# Substitutions in a minibinder against a bacterial globin

An arginine on a helix of the target, a globin from a Planctomycetota bacterium, gives this binding site a double character. Its charged tip can form salt bridges and hydrogen bonds, while its hydrocarbon stem extends a patch of aromatic and aliphatic side chains. The binder facing it is a helical protein of 76 residues. All structures and binding outcomes described here are computed rather than measured.

Target sequence: MTQTDAPSLWERFGGDPVFAPLLADFYARVAASPIRPLFPEDFAETLQKQFAFQSEFWGGPARYSPWRGHPRLRARHLPFTIGMPEATAWLACMEAAVAASAMSEAMRPMFLERMRAIAMAMINQPVGDPPRDT

Starting binder sequence: SIEETINRLFVLQMRYYKAGSEEERRAAGREFLRVYAEFVAELRRRGLPEKLTEFQRASFQILTNFAKGLRKALSQ

Predicted structure:
């Protein structure tokens, strides 16, 4: 009946209808970018994994659990090292996808600032290989 | 600042999700819980829970829910 007092960040960013096309557009941009080699040849699973991750990460439906427990998925990106040029290119793709998305103008800066903070922290002090599909 | 701490907590959550080994996963989880506990204590000391923005409150709720699950997971 009545919703909670505050919607999740997932809902505030626009939920499934915004994120699904946003992430598809993001990976299309990645495919045309200098960071293409950091990603698998087929983006289908990568897109599913990123969508599930973003959902759970922002307080939406808990969809990422299947990937968290799968050792091979976590190990897929171990050979790659990410530096400032790669993080910058990744962020450029994300910024462009957000700008083209249905995400509201008010929410775009908040989303992007958080994504920037995460990307920069992964360069400086990775606990292991930085994740490519976040 | 509140924003810096929230960002740090999200970074630690990311490291937990993407850890390449169980050792790294547990270390990220323990650090998350340490920083989270300090954050909660600071908010209480300063009387700030009622002064969080709606965005900050939604962020805090996500981090609180993650902390609850994490305590359970790390106690195993």
């Amino acid at each position: 009946m009545t919703q909670t007092d505050a919607p999740s960040l997932w809902e505030r960013f626009g939920g499934d209808p915004v994120f699904a096309p946003l992430l598809a557009d993001f990976y299309a941009r990645v495919a045309a970018s200098p960071i293409r080699p950091l990603f698998p040849e087929d983006f289908a699973e990568t897109l599913q994994k990123q969508f599930a991750f973003q959902s759970e990460f922002w307080g939406g439906p808990a969809r990422y659990s299947p990937w968290r427990g799968h050792p091979r998925l976590r190990a897929r990106h171990l050979p790659f090292t990410i530096g400032m040029p790669e993080a910058t290119a990744w962020l450029a793709c994300m910024e462009a996808a957000v700008a083209a998305s249905a995400m509201s103008e008010a929410m775009r800066p908040m989303f992007l600032e958080r994504m920037r903070a995460i990307a920069m922290a992964m360069i400086n002090q990775p606990v292991g290989d930085p994740p490519r599909d976040t | 600042s509140i924003e810096e701490t929230i960002n740090r907590l999200f970074v630690l959550q990311m490291r937990y999700y993407k850890a390449g080994s169980e050792e790294e996963r547990r270390a990220a989880g323990r650090e998350f819980l340490r920083v989270y506990a300090e954050f909660v204590a600071e908010l209480r000391r300063r009387g700030l829970p009622e002064k969080l923005t709606e965005f900050q409150r939604a962020s805090f709720q996500i981090l609180t829910n993650f902390a609850k699950g994490l305590r359970k997971a790390l106690s195993q």

The arginine is target R114. Binder helix 1 meets it with E3, N7 and F10, and also covers the hydrophobic target residues F53, F57, I118 and M122. Binder helix 3 lies across target L9, with E54 forming a salt bridge to target R12. Each variant makes one substitution in the working design, meaning the best design so far.

## S59Y

Binder S59, on helix 3, only grazes target L9 and R114. The predicted effect of S59Y on binding is negative. The variant has no reliable binding pose, so its contacts are unknown, though a tyrosine ring may need more room than this position offers.

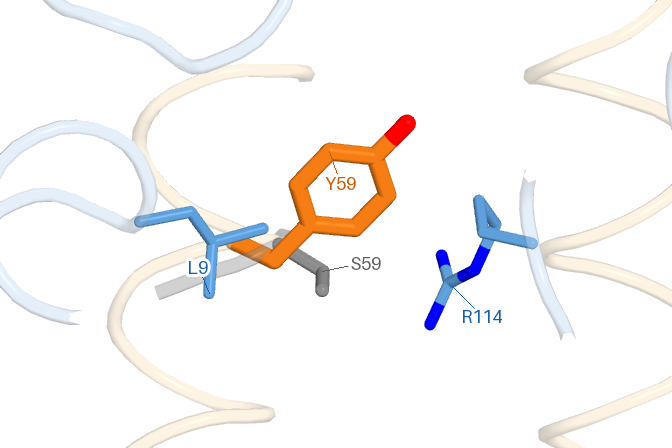
S59Y is overlaid on the earlier pose, with the old side chain gray, the new one orange, and target L9 and R114 blue. Dashes in these pictures mark polar contacts in a single prediction; a bond that most other predictions lack is treated as absent in the text.

## S59A

Alanine removes just the hydroxyl from the same serine beside target L9 and R114. When S59A is modeled, the complex is destabilized, and no dependable pose emerges. Bulk cannot explain this loss, which suggests that the hydroxyl is useful despite its light contact.

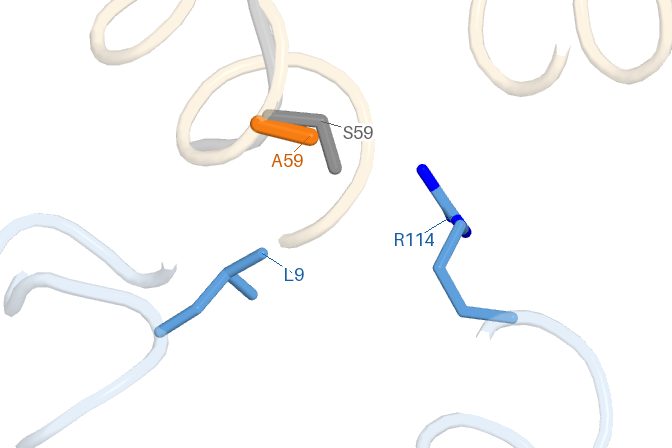
S59A is overlaid on the earlier pose beside target L9 and R114.

## N7G

Binder N7, on helix 1, hydrogen bonds to target R114. With glycine in its place, predicted binding deteriorates, and the binder's placement becomes uncertain. Glycine has no side chain to make that bond and tends to loosen helices, and either could contribute.

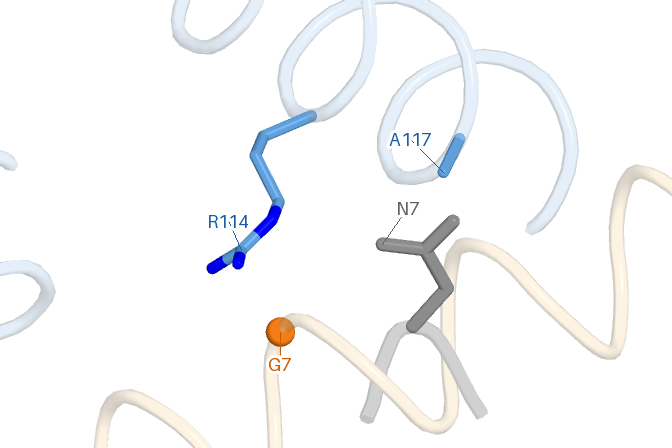
N7G is shown with target R114 and A117.

## M14F

Binder M14, on helix 1, sits among target F53, F57, I118 and M122. All told, the M14F variant is predicted to bind more strongly, and it becomes the working design. Phenylalanine touches the same residues, so the gain probably lies in the quality of the fit. A rigid ring can meet aromatic neighbors over a broad surface and gives up less freedom on binding than flexible methionine.

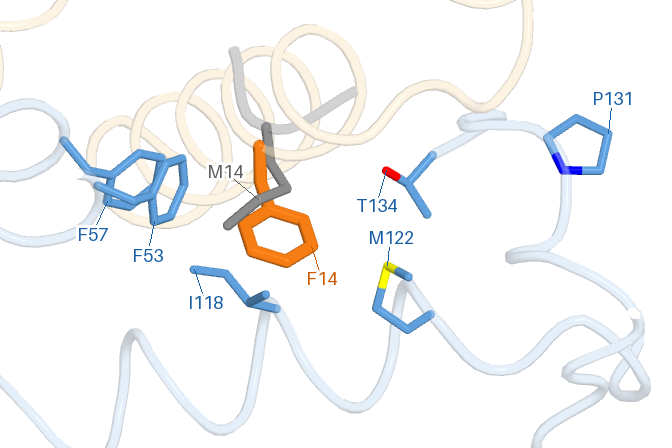
M14F is shown with target F53, F57, I118 and M122.

## I62V

Binder I62, on helix 3, rests against target L9, W58 and G59. The computed effect of shortening it to valine is negative. The binder adopts a different pose, in which V62 meets target D16 and P17. Isoleucine's extra carbon may help seat helix 3, although the rearrangement makes a purely local explanation uncertain.

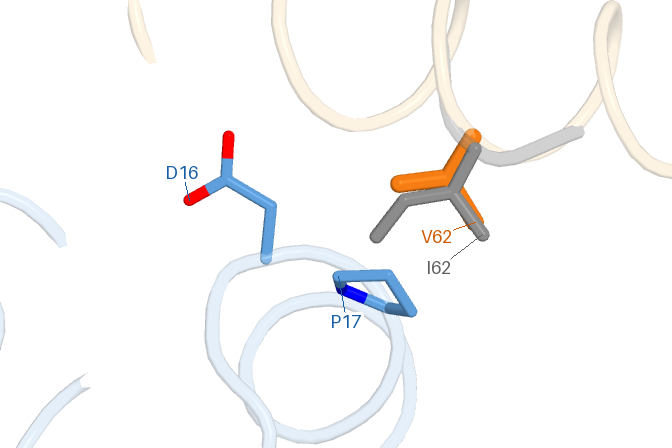
I62V is shown near target D16 and P17, with the earlier binder overlaid on the new pose.

## V11E

Binder V11, on helix 1, contacts target I118 and A121. When V11E is modeled, the complex is greatly destabilized and has no well-defined arrangement. A likely cause is the cost of pulling a carboxylate out of water and setting it against nonpolar side chains.

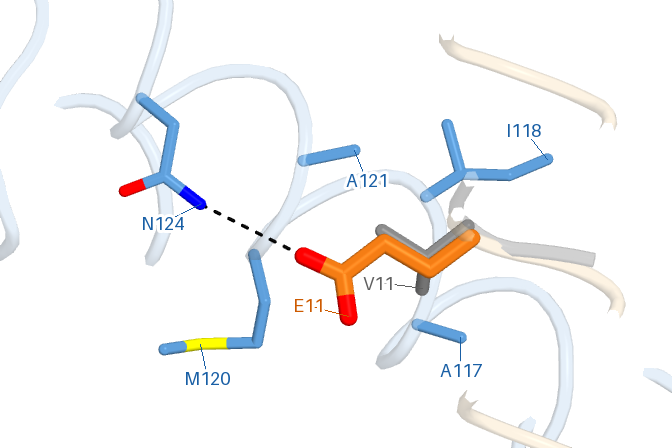
V11E is shown with target A117, I118 and A121.

## N7G in the presence of F14

In the working design, which now carries F14, binder N7 touches target A117 as well as bonding to R114. With N7G, predicted binding deteriorates sharply, and no pose is trustworthy. The aromatic residue farther along helix 1 evidently does not make the asparagine dispensable.

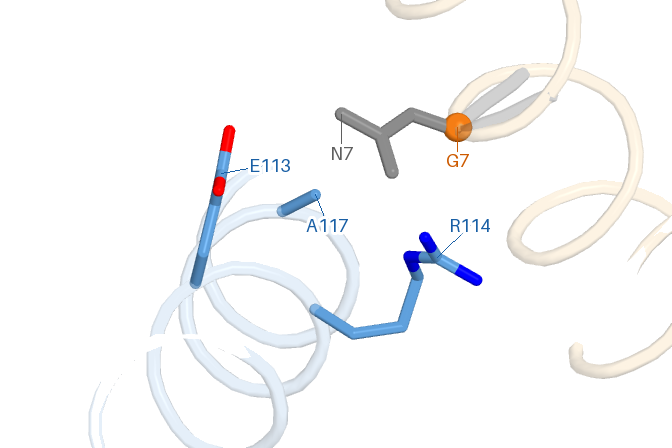
N7G is overlaid on the earlier pose beside target E113, R114 and A117.

## A58R

Binder A58 presents a methyl group from helix 3 to target L9. Overall, the A58R variant is expected to bind far more weakly. Its position on the target is unresolved, but a long, charged side chain plausibly crowds this close nonpolar contact, and target R12 may repel it.

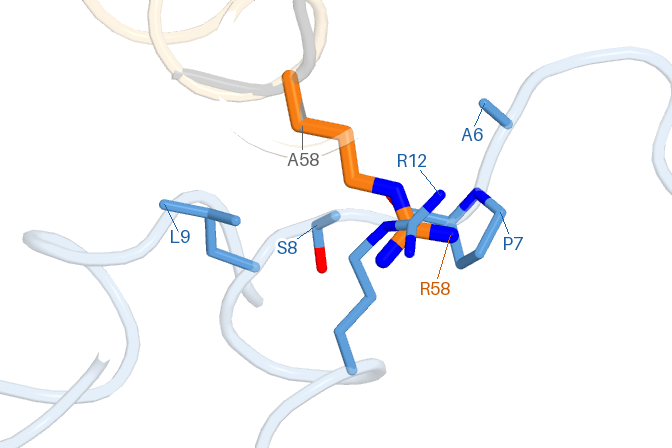
A58R is overlaid on the earlier pose beside target P7, L9 and R12.

## N7H

Histidine replaces the amide of binder N7, which meets target R114 and A117, with a polar ring. The predicted effect on binding is strongly negative, with no credible pose. Taken with the glycine results, this suggests that the position depends on asparagine's particular size and hydrogen-bonding geometry.

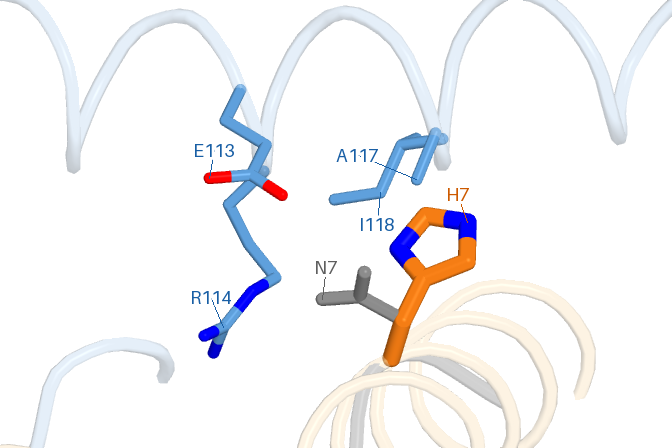
N7H is overlaid on the earlier pose beside target E113, R114, A117 and I118.

## E3Q

Binder E3, on helix 1, forms a salt bridge with target R114 but also lies near the like charge of target E113. When neutral glutamine is modeled here, the complex is destabilized. Q3 scarcely reaches either residue, while binder N7 loses contact with target A117 and binder V11 with target I118. In this design, the attraction seems to outweigh the repulsion and may help hold helix 1 close.

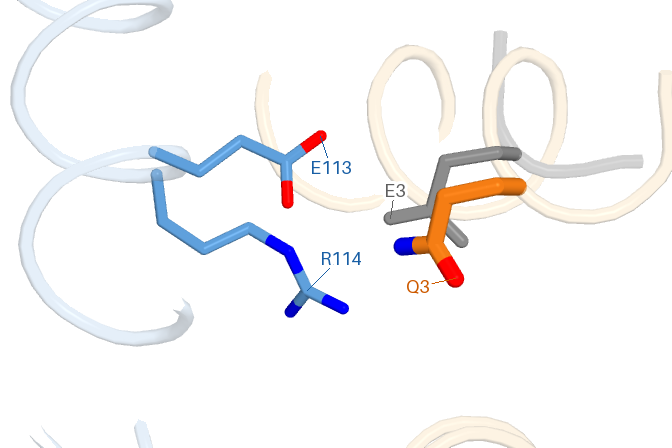
E3Q is shown with target E113 and R114.

## Y17A

Binder Y17, on helix 1, lies against target F53 and F57 and hydrogen bonds to target E56. With Y17A, computed binding deteriorates. Alanine retains only the F53 contact. The loss probably reflects the missing ring surface, the missing hydrogen bond or both, since this substitution removes them together.

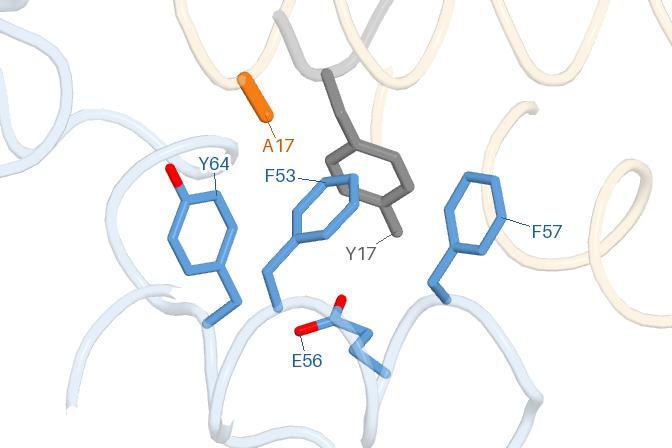
Y17A is shown with target F53, E56, F57 and Y64.

## F10W

Binder F10, on helix 1, nestles against target F57, W58 and R114. All told, the F10W variant is predicted to bind much more weakly, and it cannot be placed with confidence. Tryptophan preserves aromatic character, so its larger size or different shape is the likely difficulty.

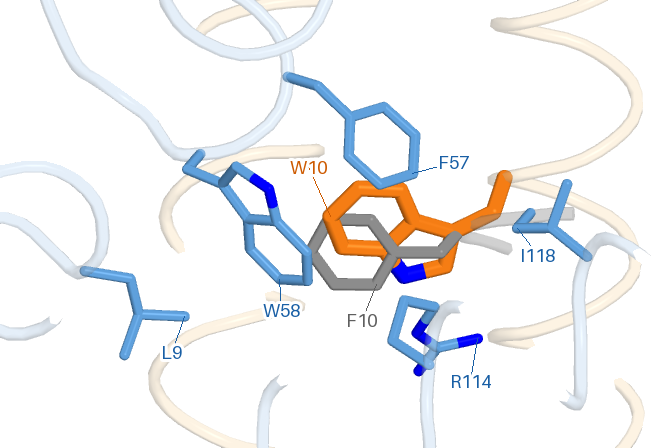
F10W is shown with target F57, W58 and R114.

## E3V

E3V puts a branched, nonpolar side chain where binder E3 pairs with target R114 near E113. The modeled effect on binding is negative, and the pose is uncertain. Like glutamine, valine cannot form the salt bridge, which offers a common explanation for both results.

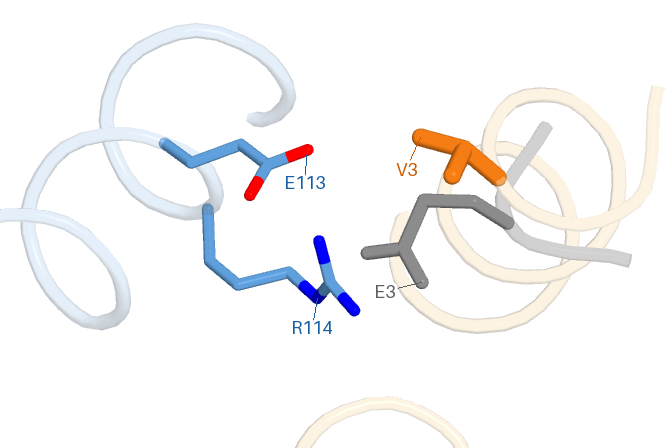
E3V is shown with target E113 and R114.

## F55L

Binder F55, on helix 3, contacts target L9, F13, M107 and M110. When F55L is modeled, the complex is greatly stabilized, and this variant becomes the working design. Leucine lies against target R12 and M107. Elsewhere, binder E3 loses both its salt bridge to target R114 and its proximity to E113, and binder N7 leaves target A117.

These contacts do not readily explain so large a gain. The smaller side chain may let helix 3 settle more comfortably, an idea consistent with binder S59 now hydrogen bonding to target R114.

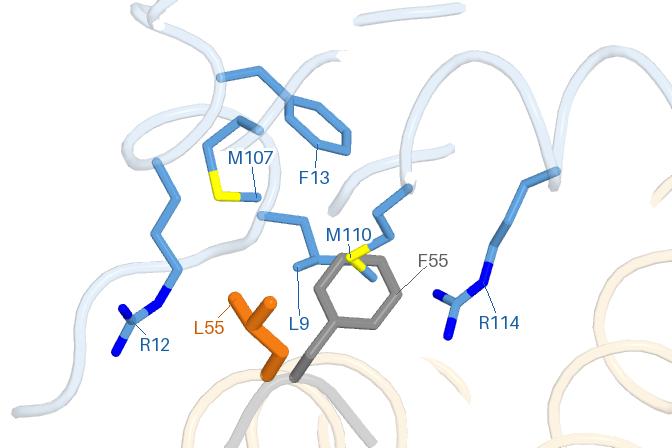
F55L is shown with target L9, R12, F13, M107 and M110.

## S59P

Proline replaces binder S59, now a hydrogen-bond partner of target R114. Relative to the working design, predicted binding deteriorates severely, leaving no reliable pose. Proline lacks both the hydroxyl and a backbone amide hydrogen, so it may distort helix 3 as well as break the bond.

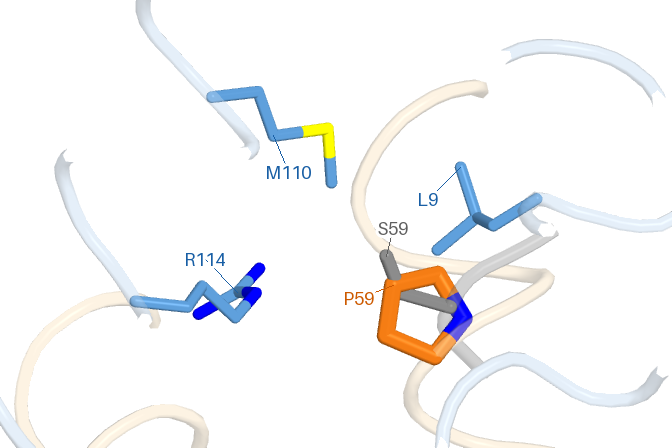
S59P is shown with target L9, M110 and R114.

## S59I

S59I exchanges the same serine, with its bond to target R114, for a branched hydrocarbon. The variant is expected to bind far more weakly, and its contacts cannot be assigned. Every replacement tried here removes a small hydroxyl-bearing side chain, which is probably the shared problem, and isoleucine may add crowding.

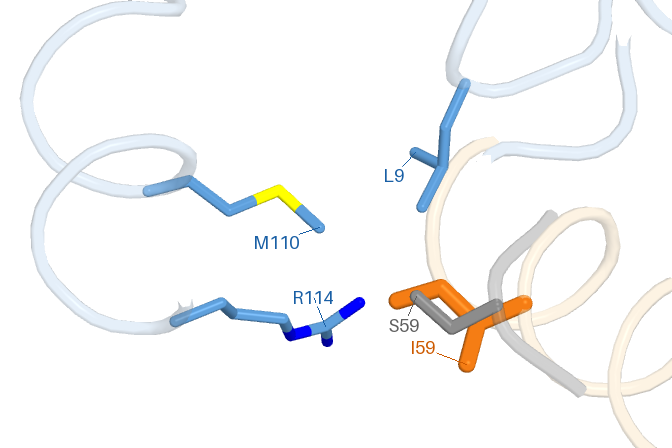
S59I is overlaid on the earlier pose beside target L9, M110 and R114.

## L55D

Binder L55 touches target R12 and M107. The predicted effect of substituting aspartate is negative. This is despite D55 forming a salt bridge with target R12 and touching M110. Binder E3 also regains its bridge to target R114, while binder N7 bonds to target E113 and touches A117. Added polar contacts may fail to repay the cost of partly burying a charge beside methionines.

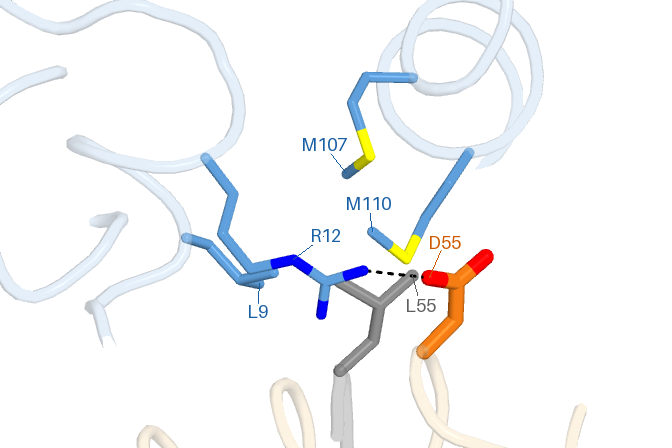
L55D is shown with target L9, R12, M107 and M110.

## K18L

Binder K18, on helix 1, has no consistent contact with the target. When K18L is modeled, the complex is destabilized. Leucine reaches target Y64, binder E3 recovers its bridge to target R114, and binder R15 hydrogen bonds to the backbone of target Q125. These added contacts leave the loss unexplained.

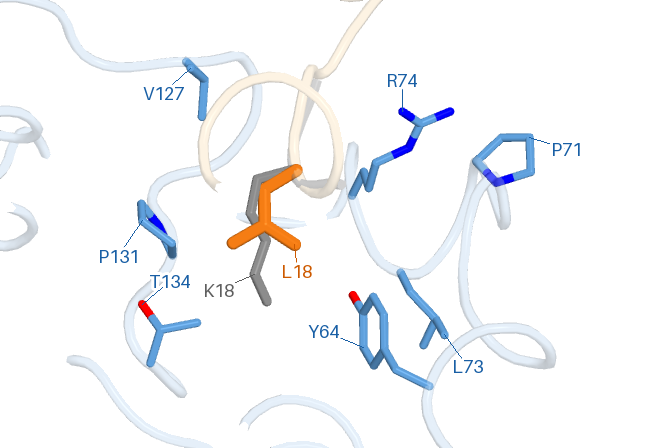
K18L is shown with target Y64, P71, L73 and R74.

## Q13M

Binder Q13, on helix 1, leans against target F57. All told, the Q13M variant is predicted to bind more strongly, and the substitution is kept. Methionine maintains the F57 contact, and binder N7 gains a hydrogen bond to target E113. A nonpolar, sulfur-containing chain of similar length probably suits the aromatic ring better than an amide does.

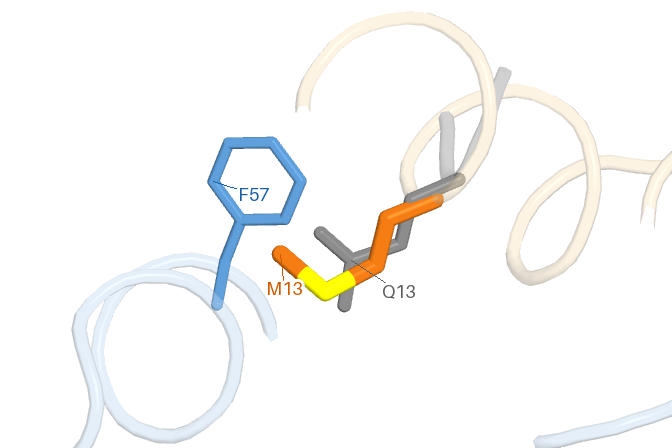
Q13M is shown with target F57.

## M14F, F55L and Q13M together

The best design overall carries M14F, F55L and Q13M. It is predicted to bind far better than the starting binder, and its interface is modeled with confidence.

Final binder sequence: SIEETINRLFVLMFRYYKAGSEEERRAAGREFLRVYAEFVAELRRRGLPEKLTELQRASFQILTNFAKGLRKALSQ

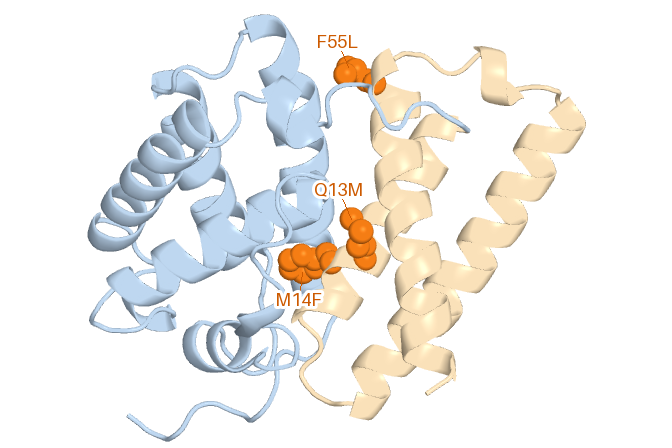
The final complex shows the target in pale blue and the binder in pale orange, with side chains that differ from the start as orange spheres.

## What this target asks of a binder

On binder helix 1, the predictions favor a closely fitted hydrophobic face over target F53, F57 and their neighbors. It consists of phenylalanine at positions 10 and 14, valine at 11, methionine at 13, and a tyrosine at 17 that also bonds to target E56. On helix 3, they favor leucine at 55 against target M107 and M110, with a small alanine at 58 and an isoleucine at 62 over target L9.

Target R114 is best served by compact polar partners, binder N7 and S59, and every replacement tried at either position weakens predicted binding. Binder E3 is preferred to glutamine or valine while its salt bridge is present, though the final interface lacks that bridge. Binder E54 pairs with target R12 in both the starting and final designs, but its contribution is untested.

The predictions argue against charge at binder positions 11, 55 and 58, extra bulk at 7, 10 and 59, trimming at 17 and 62, and leucine at 18. Glycine at 7 and proline at 59 are also disfavored. What they reward is a better match of shape and polarity at positions that already touch the target.